Mutations in a nanobody directed at the bacterial ribonuclease P protein component

The target was the protein component of bacterial ribonuclease P: MKKFALEKQQRIKREAEFKKIMEKGKSYADKYLVVYVLEKSSQINPLTSSSKEVTQEGESRLPRMGLSVSRRIGKAVIRNRIKRWMREVFRLHQSRLKDRMEIILIARSSAKELVDYFEMEKRILHLWGKARIVRN

The starting nanobody, numbered sequentially along its chain, was: QVQLQESGGGLVQPGGSLRLSCAASGSISSIYSMGWYRQAPGKQREPVAISRLGLPDYYAEPVKGRFTISRDNAQNKVYLQMNSLKPEDTAVYYCWLFRYFDPEDSWGQGTQVTVSS

A model of the two together, with the target as the first chain:
Amino acid sequence: MKKFALEKQQRIKREAEFKKIMEKGKSYADKYLVVYVLEKSSQINPLTSSSKEVTQEGESRLPRMGLSVSRRIGKAVIRNRIKRWMREVFRLHQSRLKDRMEIILIARSSAKELVDYFEMEKRILHLWGKARIVRN
Amino acid sequence: QVQLQESGGGLVQPGGSLRLSCAASGSISSIYSMGWYRQAPGKQREPVAISRLGLPDYYAEPVKGRFTISRDNAQNKVYLQMNSLKPEDTAVYYCWLFRYFDPEDSWGQGTQVTVSS
Repeated sequence: MKKFALEKQQRIKREAEFKKIMEKGKSYADKYLVVYVLEKSSQINPLTSSSKEVTQEGESRLPRMGLSVSRRIGKAVIRNRIKRWMREVFRLHQSRLKDRMEIILIARSSAKELVDYFEMEKRILHLWGKARIVRN
Repeated sequence: QVQLQESGGGLVQPGGSLRLSCAASGSISSIYSMGWYRQAPGKQREPVAISRLGLPDYYAEPVKGRFTISRDNAQNKVYLQMNSLKPEDTAVYYCWLFRYFDPEDSWGQGTQVTVSS
């Protein structure tokens, strides 16, 4: 397995999953981004009726990430560039995240002002630290 | 609160070489990324070469194969070896660093590199 590979199951794409994370998760923001975070283990396991801390899938420990980049930010070239940077930051830094984190990353309209990948990287890492989702 | 001290710029003929140096001092714990940006007259500041702990070095496409970044983590220094210099490399070169989870990065004052015959 590649050191920085992003597995298909790590991508959040379904509207229902976005809604769940945004409703139950905590949010953090700066001028450019909003991040919603939810720890998967806080969900009731249907095989148990209690809050017992039991995981049934080893792969479910991997962090997952979904993106939202509004058409209001700009043309497709600008939006796709922002998406590529967001995915790359997640891909390269996911090992620093706590287990079972589900993350929705939303670009605010100011995100078009970010001039390179390293600005995006800095902003995301700052918000992850603020959200306390990074391993010690 | 990080102090960046740059050196090594100057005037050089096309095809020549220069080596830039930058030392970081002050609040230097947890430095993640160190490297170099440049700004040519009338242009936006752009990344040139960036060393990131635990990741491959970044090079801007126009400098690949000609420039080499190196980093001394024990002394918090970063170097840029610039070979086969071209007139389009003429710019002010800025040392830059970013500490983990710090909302602010740090910039040097810049050093002029001029490539002209």

Every structure and outcome described here reflects a computed prediction of the interface, not a laboratory measurement.

The first variant combined Y32F in the binder's CDR1 with F101L and P103F in CDR3. Y32 had hydrogen-bonded to target H93 and E121, F101 had lain against target L125, G129 and V134, and P103 had touched target H126. The variant was predicted to bind about as avidly as the starting nanobody, which remained the working design. F32 lost the hydrogen bonds and L101 made no steady contact, but F103 took over F101's partners, including a backbone hydrogen bond to target H126. One ring may have stood in for the other.

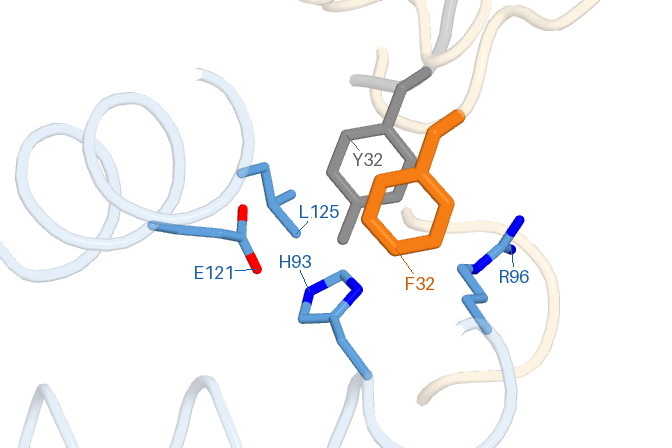
Y32F is shown with the old side chain in gray, the new one in orange, and target H93, R96, E121 and L125 in blue. Only one of the repeated predictions is pictured each time, with dashes for its possible hydrogen bonds; the text goes by what most predictions agree on, which may be fewer bonds.

Y32N, Y58Q and D105Q were introduced together. Besides Y32, these replaced a CDR2 tyrosine resting on target F118 and a CDR3 aspartate salt-bridged to target K122. Binding was expected to fall sharply. The binder could not be placed reliably, and the loss could not be assigned to any one mutation.

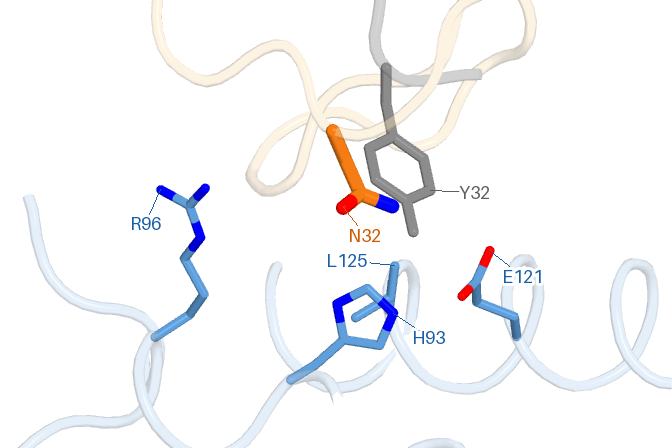
Y32N is shown with target H93, R96, E121 and L125.

Y58W enlarged the ring that lay against target F118. It was predicted to leave binding essentially unchanged and was not kept. W58 still met F118, suggesting that either aromatic side chain could supply this contact.

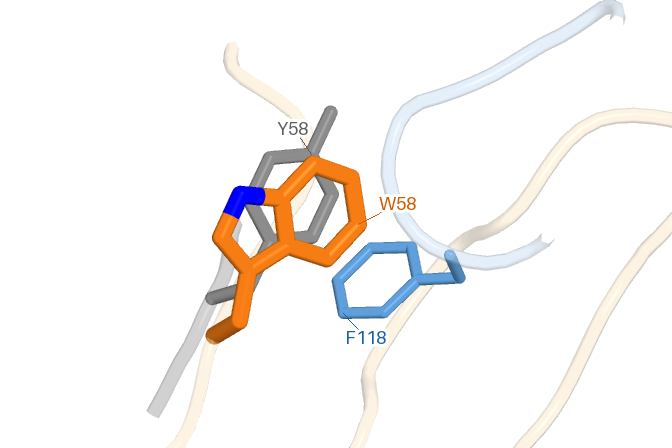
Y58W is shown beside target F118.

Y100K replaced a CDR3 tyrosine that lay along target R96 and hydrogen-bonded to it. The computed change in binding was a large decrease. No dependable arrangement of the complex emerged, although exchanging a ring for a positive charge beside an arginine would plausibly turn a favorable contact into repulsion.

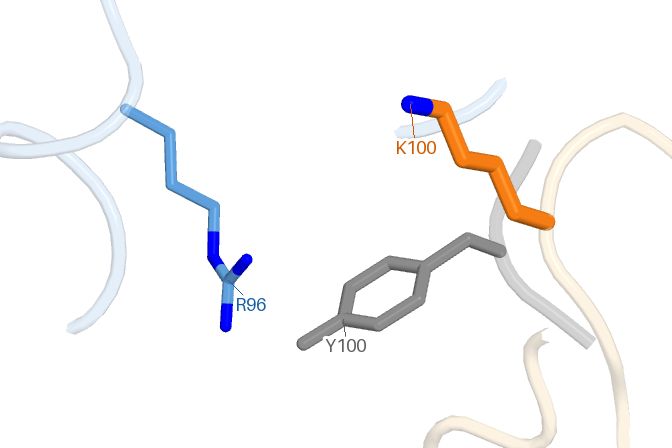
Y100K is shown near target R96, with the variant laid onto the earlier design's pose.

The next variant carried L55Y, F101M and P103T. L55 in CDR2 had nestled against target F4 and L92, while the two CDR3 residues had covered target L125, H126, G129 and V134. This binder was expected to bind far less avidly than the working design. Its position on the target was uncertain, leaving the separate effects unresolved.

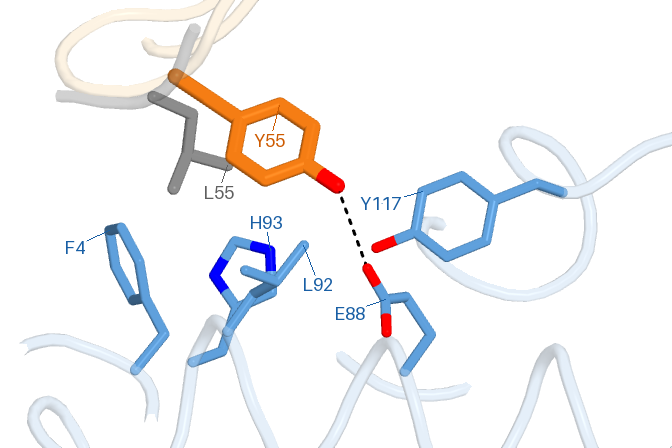
L55Y is shown among target F4, E88, L92, H93 and Y117.

L55F changed only the leucine that touched target F4 and L92. With this mutation, predicted binding dropped steeply. The modelled placement was too uncertain to reveal new contacts, but the site may suit a branched aliphatic side chain better than a bulkier, rigid ring.

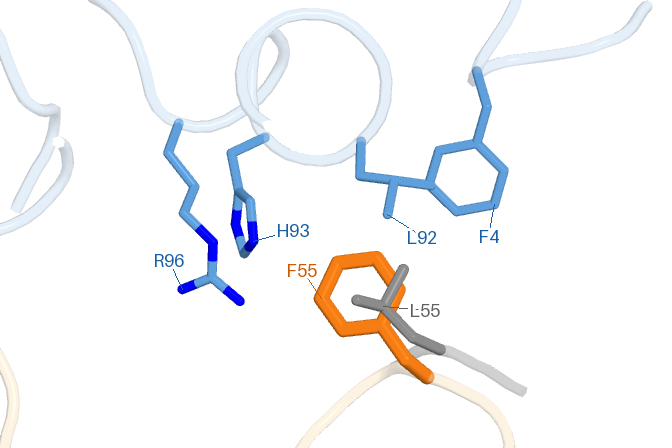
L55F is shown with target F4, L92, H93 and R96.

G54E added an acidic side chain at a CDR2 position that only grazed target K3 and F4. The computation indicated about the same binding, and glycine was retained. E54 merely brushed target K3, F4 and R96, apparently gaining little from the nearby positive charges.

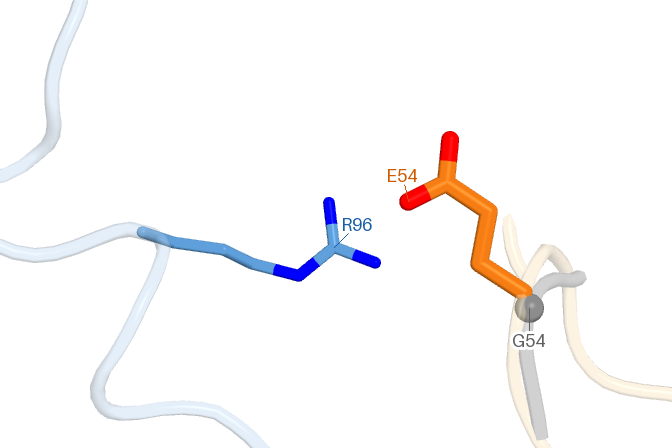
G54E is shown near target R96.

Y32F, F101Y and D102S were then combined. Y32 had hydrogen-bonded to target H93 and E121, F101 had occupied the patch around target L125, and D102 in CDR3 had lacked a steady partner. Predicted binding increased, and this variant became the working design. Y101 preserved the phenylalanine's contacts and added a hydrogen bond to target R96, F32 lay against target H93 and L125, and S102 skimmed target H126. The new bond, the altered packing or the removal of a charge could each have contributed.

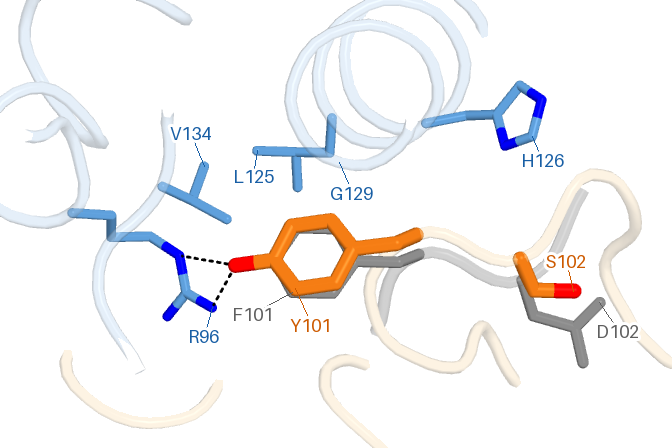
F101Y and D102S are shown with target R96, L125, H126, G129 and V134.

Y58A removed the binder's ring beside target F118. The resulting nanobody was predicted to bind much less tightly than the working design. A58 still reached F118, but a methyl group presumably covered too little of that aromatic surface.

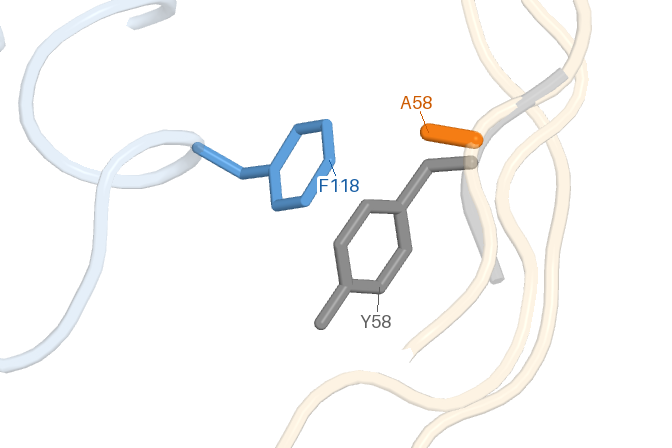
Y58A is shown beside target F118.

Y100W exchanged the tyrosine that touched and hydrogen-bonded to target R96 for a larger aromatic residue. Binding was expected to rise, and the mutation was carried forward. W100 gave up the hydrogen bond but spread across target H93, R96 and L125. Taken with Y100K, this suggested that a broad ring against the arginine mattered more than the hydroxyl group.

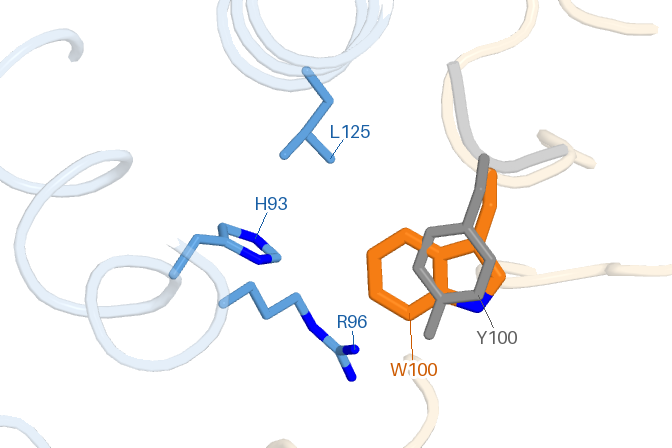
Y100W is shown with target H93, R96 and L125.

F32D put a carboxylate where the binder's phenylalanine had met target H93 and L125. It was predicted to weaken binding greatly. D32 formed a salt bridge with target R96, but binder W100 traded target H93 for V134, and binder Y101 lost its contact with target L125 and its backbone bond to H126. The charge pair apparently could not repay the disrupted packing.

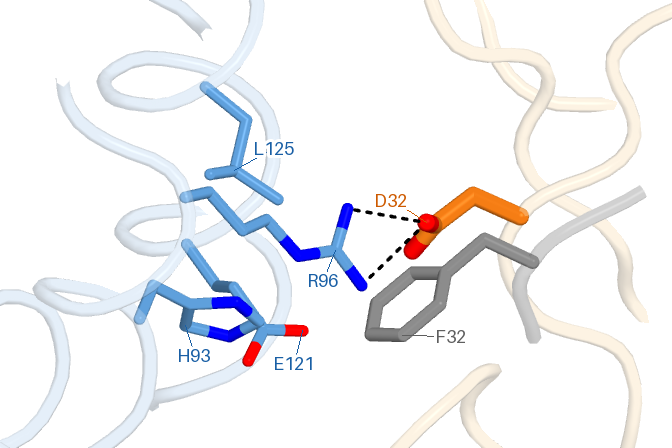
F32D is shown with target H93, R96, E121 and L125.

D57L altered a CDR2 residue with no consistent target contact. The computed change in binding was negligible, and the working design stayed as it was. L57 likewise found no partner, which probably explained the tolerance, although binder W100 lost contact with target H93.

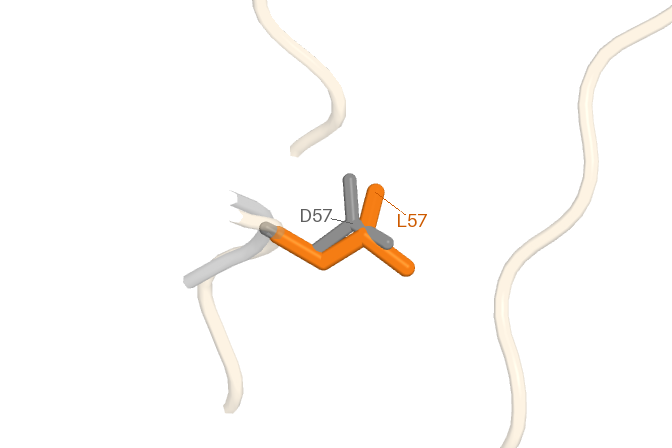
D57L is shown with no target residue close enough to be drawn.

R52G removed a CDR2 side chain that lay against target F118 and formed a salt bridge with target E121. The variant was expected to bind far less avidly than the working design. G52 made no lasting contact, while binder P56 gained target F4 and binder W100 lost target H93. Losing both the arginine's packing and its charge pair was the likely cause, perhaps compounded by a more flexible loop.

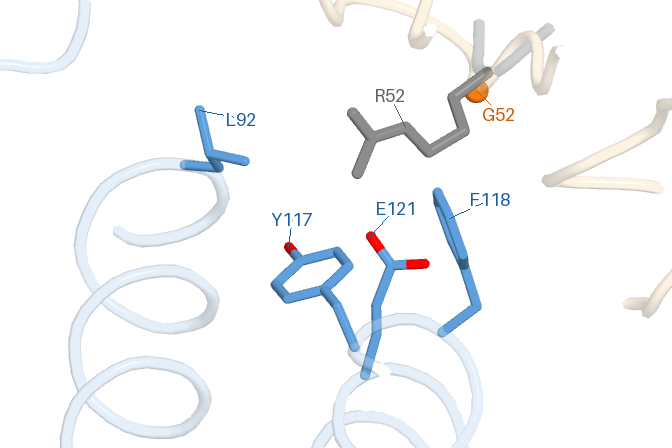
R52G is shown among target L92, Y117, F118 and E121.

Y58N placed a small polar amide at the binder position facing target F118. Modelled binding went down markedly. The complex could not be predicted with confidence, but the result agreed with a need for a large ring here.

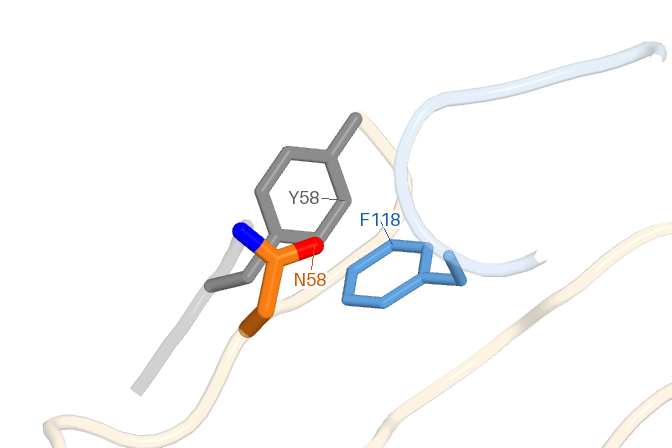
Y58N is shown beside target F118.

D105S replaced the aspartate that touched target K122 and formed a salt bridge with it. The mutation was predicted to strengthen binding and joined the working design. S105 hydrogen-bonded to K122, and binder P103 gained a backbone hydrogen bond to target R123. In the starting design D105 had also sat near the like charge of target E119, so a neutral residue may have held the lysine without that repulsion.

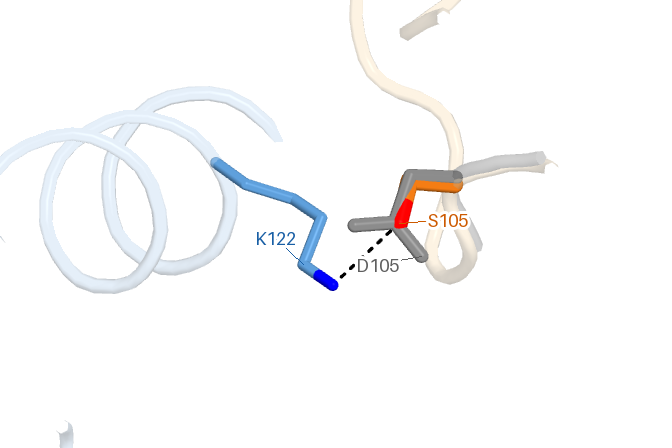
D105S is shown beside target K122.

F98T shortened a CDR3 side chain that had rested on target K122 and L125. The computed change in binding was an increase, and the mutation was kept. T98 made only glancing contact with K122. Binder W96 now lay against target F118, while binder W100 lost target H93 and L125. Removing bulk may have let the binder settle around F118, though the contacts did not clearly explain the gain.

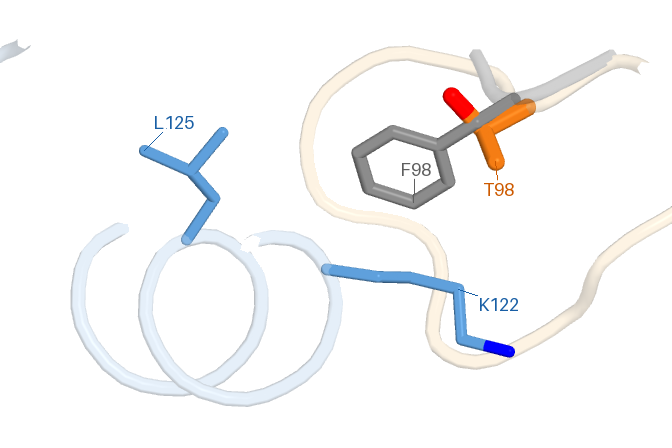
F98T is shown with target K122 and L125.

Y101H changed the residue that covered target L125, G129 and V134 and made a backbone hydrogen bond to target H126. This binder was predicted to hold the target much more weakly than the working design. H101 only brushed H126. Elsewhere, binder F32 lost contact with target E121 and binder S105 touched target K122 without hydrogen-bonding, although binder W100 regained target L125. The smaller, more polar ring probably matched the nonpolar patch poorly.

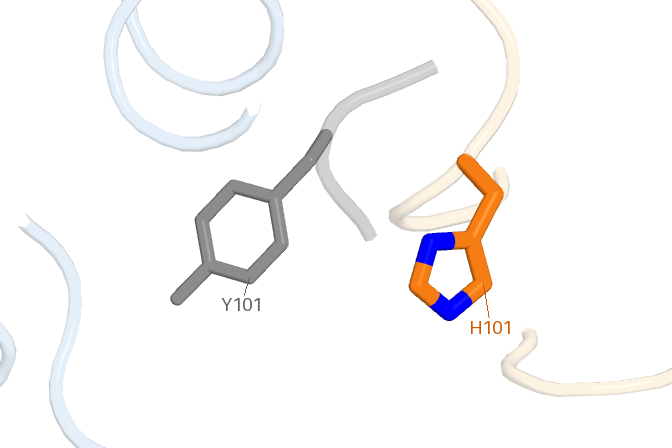
Y101H is shown with the old binder laid onto the new pose and no target residue close enough to be drawn.

Y58L substituted an aliphatic side chain for the tyrosine against target F118. Binding was expected to fall substantially, and the mutation was not adopted. L58 still touched F118, so hydrophobic contact alone seemed insufficient. Of the residues tried here, only tyrosine and tryptophan sustained predicted binding, pointing to an interaction between rings.

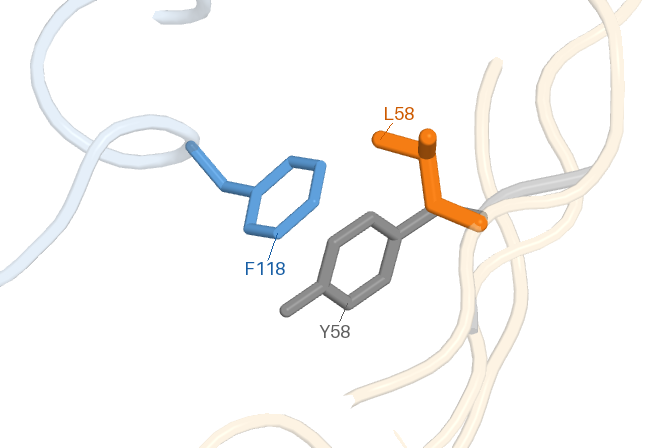
Y58L is shown beside target F118.

The best design overall carried Y32F, F98T, Y100W, F101Y, D102S and D105S. It was predicted to bind far better than the starting nanobody, and its interface was modelled with confidence. Its sequence was: QVQLQESGGGLVQPGGSLRLSCAASGSISSIFSMGWYRQAPGKQREPVAISRLGLPDYYAEPVKGRFTISRDNAQNKVYLQMNSLKPEDTAVYYCWLTRWYSPESSWGQGTQVTVSS

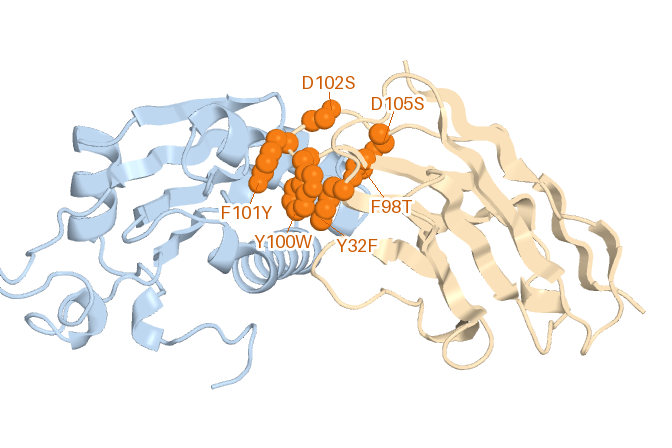
The final complex is shown with the target in pale blue, the binder in pale orange, and the side chains that differ from the start as orange spheres.

The predictions favored a binder that surrounded target F118, here with P47, I50, R52, Y58 and W96. Within that group, they called for an aromatic ring at position 58 and supported keeping R52 paired with target E121. They also favored binder L55 against target F4 and L92, phenylalanine at binder position 32 against target H93, E121 and L125, and tryptophan at binder position 100 against target R96. The target patch of L125, G129 and V134 suited a tyrosine or phenylalanine from CDR3, supplied in the best design by Y101. Near target K122, small neutral polar residues were preferred, namely threonine at binder position 98 and serine at 105.

The predictions argued against nonaromatic residues at binder position 58, glycine at 52, a ring at 55, aspartate at 32, lysine at 100 and histidine at 101. The mutations tried at peripheral positions 54 and 57 offered no computed benefit. Overall, the models favored well-fitted rings over added charges, with smaller side chains where the binder passed target K122.